A tryptophan at the end of a proline-rich stretch was the most distinctive residue of the site addressed on this acetyl esterase from Pseudomonadota. Beside it lay a second segment of loop and helix, bearing both charged and nonpolar side chains. All structures described here were computed, and every effect on binding is a prediction drawn from them rather than a measurement.

Target sequence: MALDPLVKEFLDQQPPLSPPWEQSEAEARAGFREMVKANGPKDVPIGKVETLTIAGPGGPLALRLYTPVAAGSEALPALVFFHGGAFRVGDFESHETLCREFAGEAGCRVIAVDYRLAPEHPFPAAYDDAYAALGYIEANAAALGIDPNRIAVGGDSAGGALAAAICQRAKAEAGATIVYQLLLFPVTQLGGGFPSMQKYAEGFQLERVPLEYCYKLYASESQWRDPKLSPLLASDLSGLPPAYVMLAEYDVLHDEGLAYGEKLRAAGVTVTIAEHPGMIHDFILFGARFPQARASLVEAAKALKGVFDTI

Starting sequence of the 69-residue minibinder: IPIGQPTEPQIMALADEAEGFIVEYKTGGRDEYVEWYVKRDLREIRNILKVVDAPRAAARYRALLREFA

Predicted structure:
């Protein structure tokens, strides 16, 4: 399908990309945060936002808890959320409005995890932080106002890789009960050579060479086939939680995300694969620019709410 | 190039930058990071030329495409 006209307008108005190898980590992180905030929706309602610190595997680990406006005193279902940013960028602020939107639209508490980033903390730091956060949240669910029987995990891009990998680890270790995986434009195989990586390599915001540079900061290429990095490469996906896999057409990650959704289905997992023709990677972050961003987020949140309401 | 309508000298300066990267790419072992800069600059010039009437810059752009090929 042709590129969405509003997406085309947005891309045509962007300043030339500053490549990640020219930026300090501070510059890259601030630039990403500012870009998402400038193009995201404003004034998204929320009931309460709290920040807490837990003991993580590498030291203090911050969590941010989003409580929807209509929350009473009852325990709510929860979405444990891992932000995108190619394992190098992203923070609470870059994904603030997305977390608020899911909390409101799914009627759940959202817990964003401020996991350690590359290059200061290469693999497995982010993976270990994501798993430790999930374990803490389940173990302390009552104190957090969370129903421990209705915990989902989710994330966008690199955060989708973490969500997928954490589902696999929880199954393998008989760890926390996870009822749903919300995989938004997920990374599923580093260096997988899928056709979409070449077809959309330049000009659609997420670009191959910059992305692979960030992958090399996160892990050596010899590690890229590890299922903890590349969840698509796990040998057995049976018994994993039901999944929502959101995909954009004009995305280097499209084909690997589709392949993961299909592999989950082949293993007997219930999977919704939501294709978005004419859209780009992570477009749901840009609700101030694209009406489709809001519509697609609401659709995913309804699926999540539906799961929570049936348990 | 800044937001607003670039002047033809500004477009030509960007073309000079692109040509420098093309030369570096072709003489320096076809490094993929250098290639990335070539493609970025050529795409920016192309997008400017969609909205700015600059015949000399347009001719220069087509020559750069041939040189890069």

The starting binder met the target with its second helix. Its Tyr33, Trp36 and Tyr37 gathered around the target's Trp21, while its Glu32, Lys39 and Arg43 formed salt bridges with the target's Arg208, Glu202 and Glu207, respectively. This design served as the initial lead, and each round altered the best design so far.

## Round 1: R40V

The model suggested that R40V, in the second helix, left affinity far lower than before. The binder's Arg40 had donated a hydrogen bond to the backbone of the target's Leu17, which a short, nonpolar valine side chain cannot do. The variant could not be placed reliably on the target, so the lost bond was only a plausible explanation. Arg40 stayed.

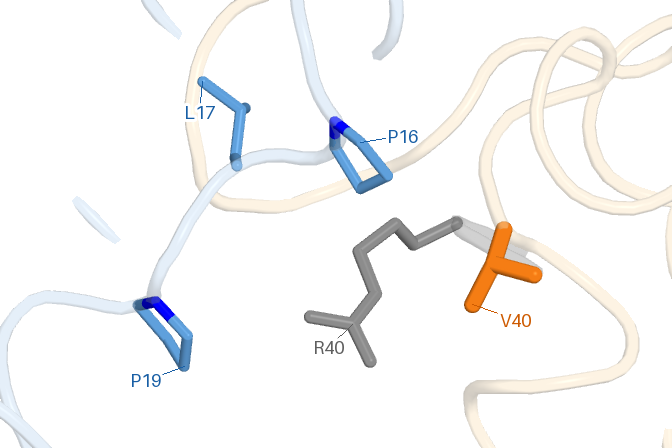
R40V, laid onto the earlier design's pose near target Pro16, Leu17 and Pro19, with the old side chain in gray, the new one in orange and target residues in blue. In every panel, a dashed line is a polar contact in that particular model; a bond that most other predictions lack is treated as absent in the text.

## Round 2: A15L, E17K, D41M and E44Y

With A15L, E17K, D41M and E44Y together, predicted affinity was seemingly higher than that of the current lead. Positions 15 and 17, in the binder's first helix, made no lasting target contact before or after. In the second helix, Met41 reached the target's Pro16 where aspartate had found no partner, and Tyr44 covered Gln14, Pro15 and Pro16 where glutamate had met only Pro16.

Proline rings offer nonpolar surface that generally suits methionine and aromatic rings better than carboxylates. The binder also shifted, and its Tyr37 traded hydrogen bonds to the target's Trp21 and Glu22 for one to the Leu17 backbone. No single change could be credited, and all four were carried forward.

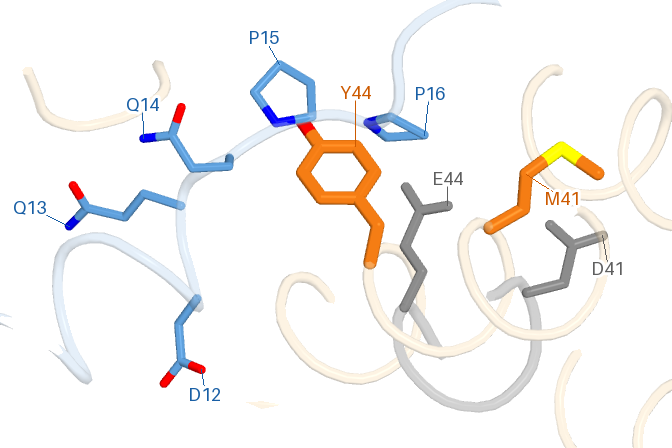
E44Y and D41M beside the target stretch from Asp12 to Pro16.

## Round 3: F21Y

The likely effect of F21Y was stronger predicted binding. In the binder's first helix, Phe21 had only grazed the target's Glu22. Tyrosine rested against both Pro19 and Glu22 and hydrogen-bonded to the glutamate. The added hydroxyl probably supplied a polar partner without sacrificing the ring, and the variant became the current lead.

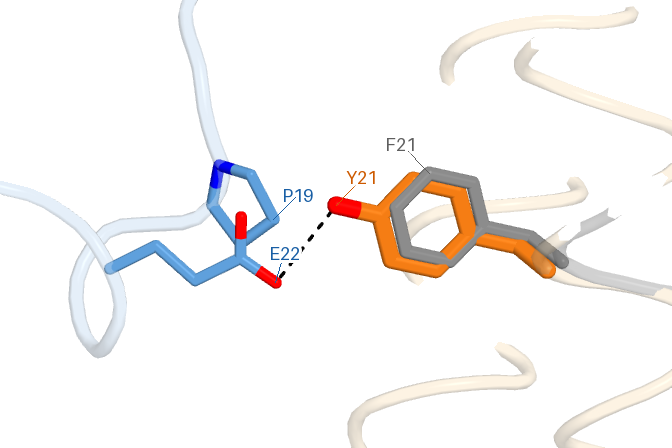
F21Y with target Pro19 and Glu22.

## Round 4: D53P

Should the binder carry D53P, the model indicated, its affinity would hold about steady. Neither aspartate nor proline at this loop position had a persistent contact with the target. Proline restricts the backbone, but any stiffening brought no evident benefit, and the change was not kept.

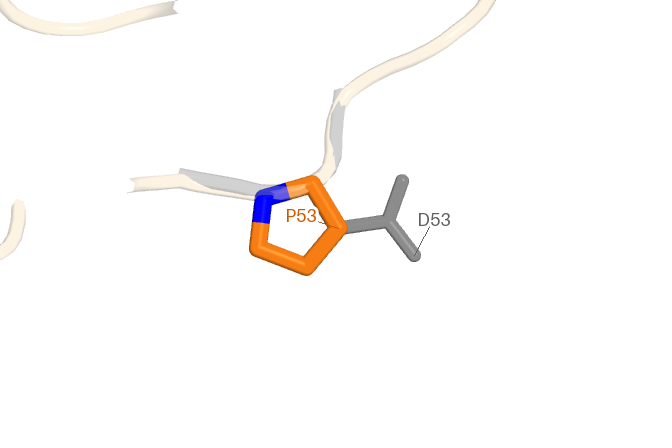
D53P, with no target residue close enough to be drawn.

## Round 5: E67L

Modeling suggested that E67L left affinity roughly where it was. Position 67 lay in the binder's third helix, and neither side chain engaged the target. Exchanging a charge for a nonpolar group apparently mattered little there, so the current lead stood.

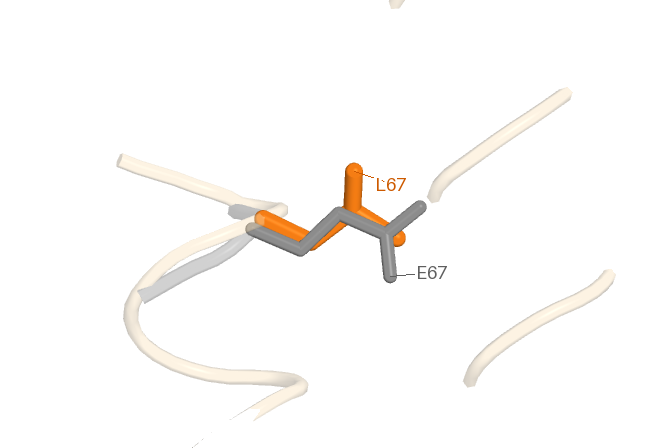
E67L, with no target residue within drawing range.

## Round 6: I3L, V34L, Y44F and N47R

The variant combining I3L, V34L, Y44F and N47R appeared, in the predictions, to have much lower affinity than the current lead. Loop position 3 had no stable target contact with either residue. In the second helix, Leu34 lost valine's slight touch on the target's Trp21, while Phe44 kept tyrosine's contacts with Gln14, Pro15 and Pro16. Arg47 replaced asparagine's hydrogen bond to the target's Asp12 with a salt bridge.

Elsewhere, the binder's Arg40 lost the hydrogen bond it had by then made to the target's Gln14 backbone, and its Arg43 lost contact with Gly203. These disturbances may have outweighed the new charge pair, but the fall could not be traced to any one change. All four were dropped.

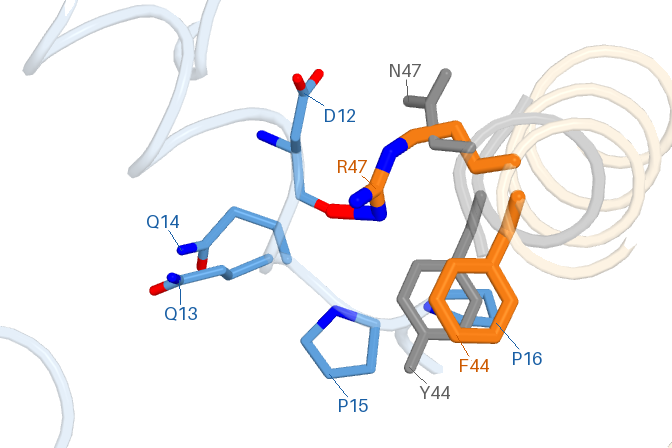
Y44F and N47R alongside target residues Asp12 to Pro16.

## Round 7: A13E

The expected effect of A13E was binding that was neither appreciably stronger nor weaker. Like the alanine it replaced in the binder's first helix, the glutamate found no regular partner on the target. Ala13 was retained.

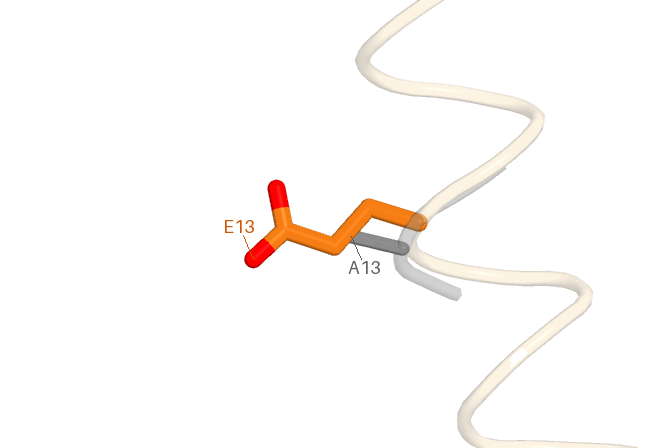
A13E, with no target residue near enough to appear.

## Round 8: Y33I

Were the binder to carry Y33I, its computed affinity would stay about level. Tyr33, in the second helix, had lain against the target's Trp21, Val209 and Tyr213 and hydrogen-bonded to Lys216. Isoleucine gave up that bond but kept the nonpolar contacts and added Pro20.

Around the target's Trp21, the binder's Trp36 lost contact, Tyr21 gained it, and Glu24 formed a hydrogen bond while coming near the like-charged Glu22. These gains and losses may have canceled, with nonpolar bulk at position 33 mattering more than the hydroxyl. The current lead kept Tyr33.

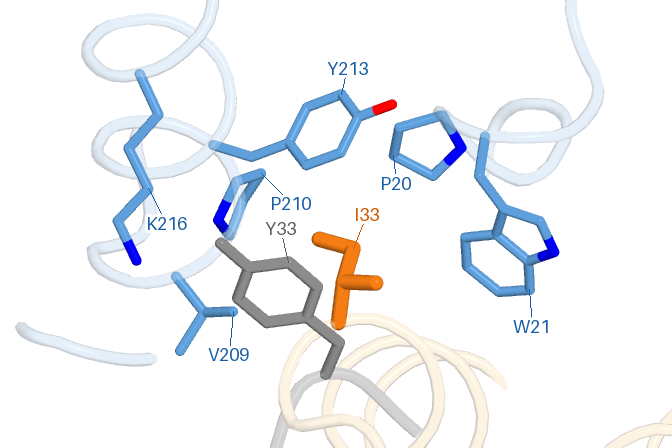
Y33I among target Pro20, Trp21, Val209, Pro210, Tyr213 and Lys216.

## Round 9: K39Y

The model suggested that K39Y lowered affinity. Lys39, in the binder's second helix, had formed a salt bridge with the target's Glu202, whereas the uncharged tyrosine merely brushed that residue. Loss of the charge pair was the probable cause, and lysine remained.

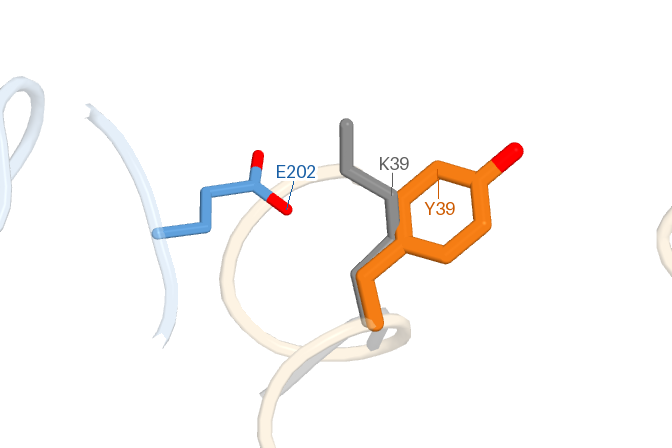
K39Y next to target Glu202.

## Round 10: P6I

The P6I variant seemingly surpassed the current lead in predicted affinity. Neither residue at this position, in the binder's N-terminal loop, held a contact with the target. However, the binder's nearby Ile3 gained a backbone hydrogen bond to the target's Gln13, while its Asn47 lost the hydrogen bond to Asp12. Removing a rigid proline may have let the loop settle against the target, although the contacts did not establish this. The change was carried forward.

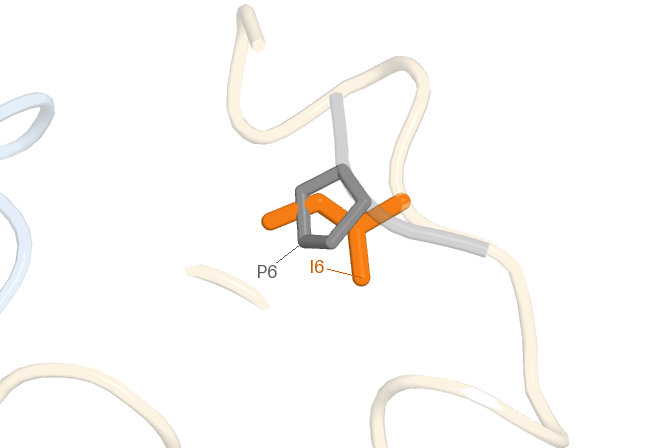
P6I, with no target residue lying close enough to be shown.

## Round 11: R40W

The likely effect of R40W was weaker binding in the model. The binder's Arg40 had touched the target's Pro16 and hydrogen-bonded to the Gln14 backbone. Tryptophan spread across Pro15, Pro16 and Leu17 but made no such bond. Since valine had also fared poorly, the position seemed to need arginine's long, flexible hydrogen-bond donor more than nonpolar surface. Arg40 was kept.

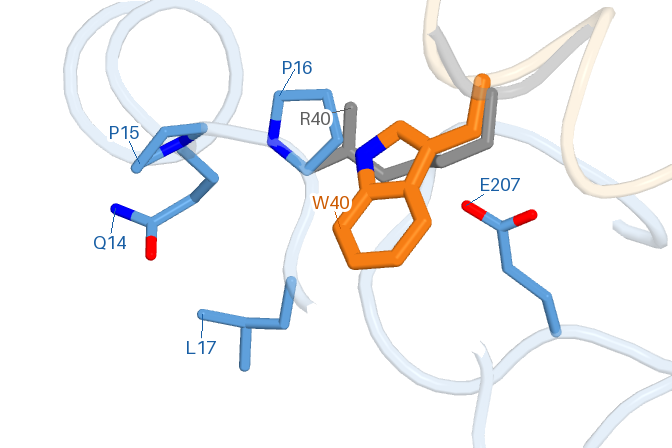
R40W with target Gln14, Pro15, Pro16, Leu17 and Glu207.

## Round 12: K17V, A18V, Y33L and Y37L

Should the binder carry K17V, A18V, Y33L and Y37L together, its affinity was expected to fall. The first-helix positions 17 and 18 remained without firm target contacts. Leu33 still met the target's Trp21 and Tyr213 but no longer Val209. Tyr37 had lain along Leu17, Ser18 and Pro19 and hydrogen-bonded to the Leu17 backbone, whereas Leu37 touched just Pro19 and Trp21. Either tyrosine replacement could have contributed, and this round could not separate the changes. None was adopted.

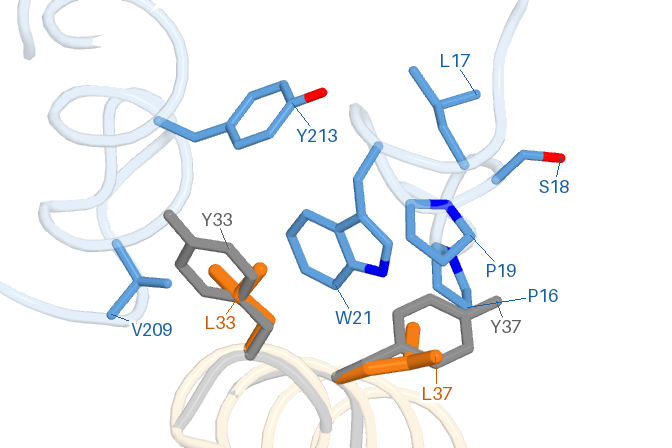
Y37L and Y33L near target Pro16 to Pro19, Trp21, Val209 and Tyr213.

## Round 13: N47H

The model suggested that N47H left affinity essentially unchanged. Asn47, in the binder's second helix, had rested against the target's Asp12, and histidine did the same. One polar side chain apparently served as well as the other, and the current lead was unaltered.

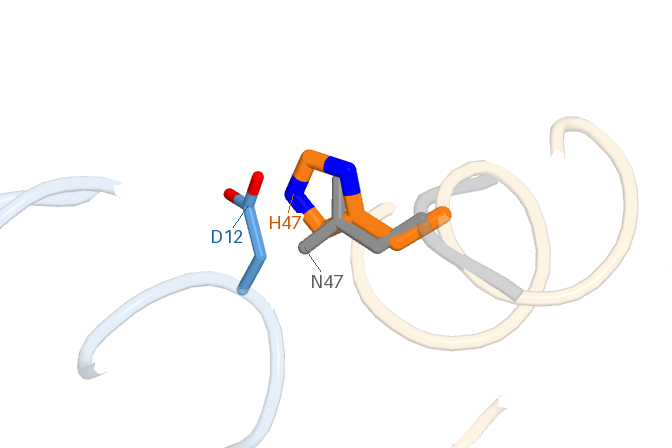
N47H beside target Asp12.

## Round 14: R43L

Compared with the current lead, the R43L variant seemingly had lower computed affinity. The binder's Arg43 had lain against the target's Gly203 and formed a salt bridge with Glu207, and the shorter, uncharged leucine maintained neither contact. The binder's Tyr33 regained its hydrogen bond to Lys216, while Glu32 lost touch with Val209. As at position 39, a positive charge appeared to suit this acidic loop, and Arg43 stayed.

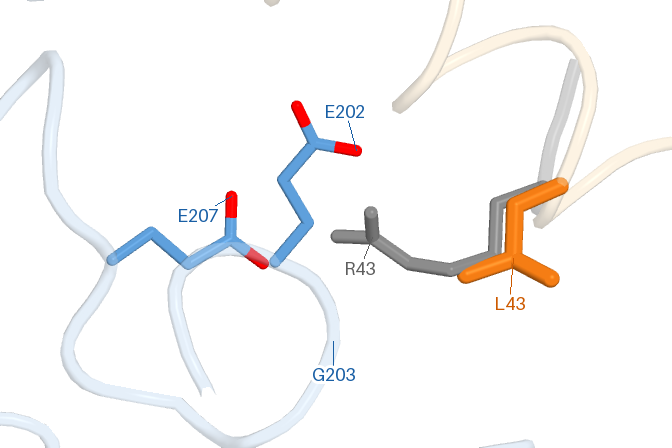
R43L facing target Glu202, Gly203 and Glu207.

## Round 15: Y37L

The likely effect of Y37L alone was weaker predicted binding. Leucine kept only the contact with the target's Pro19, giving up Ser18, Leu17 and the backbone hydrogen bond. The binder's Tyr21 also lost its hydrogen bond to Glu22. Tyrosine's reach and hydroxyl probably both suited this loop, and their removal could account for at least part of the decline in round 12. The change was rejected.

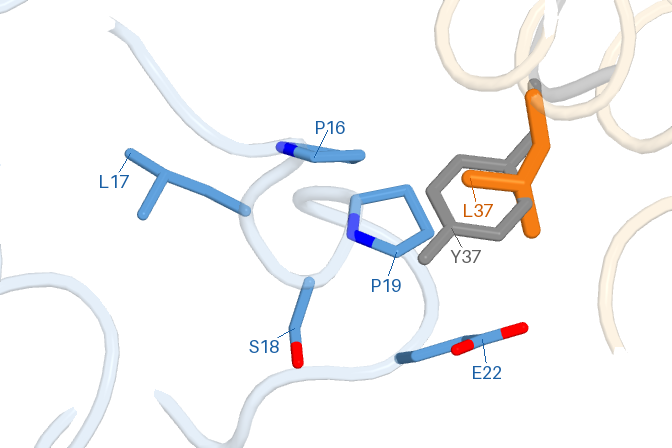
Y37L with target Pro16, Leu17, Ser18, Pro19 and Glu22.

## The resulting design

The best design overall came from round 10 and carried P6I, A15L, E17K, F21Y, D41M and E44Y. Its interface was modeled with confidence, and it was predicted to bind far better than the starting design.

Final sequence: IPIGQITEPQIMALLDKAEGYIVEYKTGGRDEYVEWYVKRMLRYIRNILKVVDAPRAAARYRALLREFA

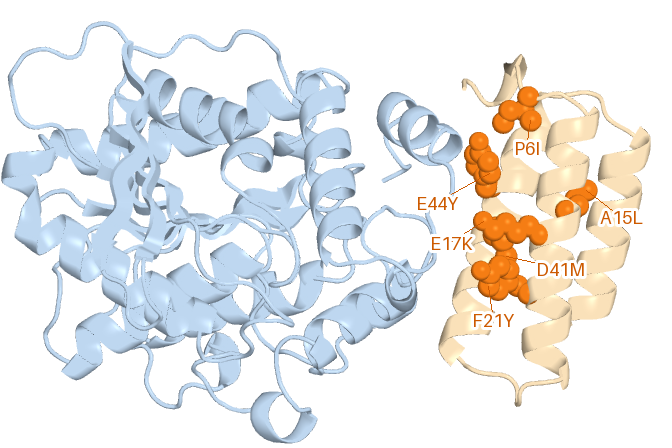
The whole final complex, with the target in pale blue, the binder in pale orange and side chains that differ from the start as orange spheres.

The predictions favored a binder whose second helix supplied both nonpolar cover and polar partners. Along the target's proline-rich loop, they preferred Tyr37 and Arg40, which hydrogen-bonded to the backbone. Met41 and Tyr44 covered Pro16, although they were only introduced within a group. The binder's Trp36, never varied, bridged the target's Trp21 and the segment around Val209, and position 33 accepted tyrosine or isoleucine.

The target's acidic residues were best met by Lys39 opposite Glu202, Arg43 opposite Glu207 and the Tyr21 hydroxyl opposite Glu22. In the binder's N-terminal loop, isoleucine was favored over proline at position 6, whereas single changes at 13, 47, 53 and 67 offered little. Above all, the predictions argued against trading the charged or hydrogen-bonding side chains at 37, 39, 40 and 43 for uncharged bulk that left their target partners unpaired.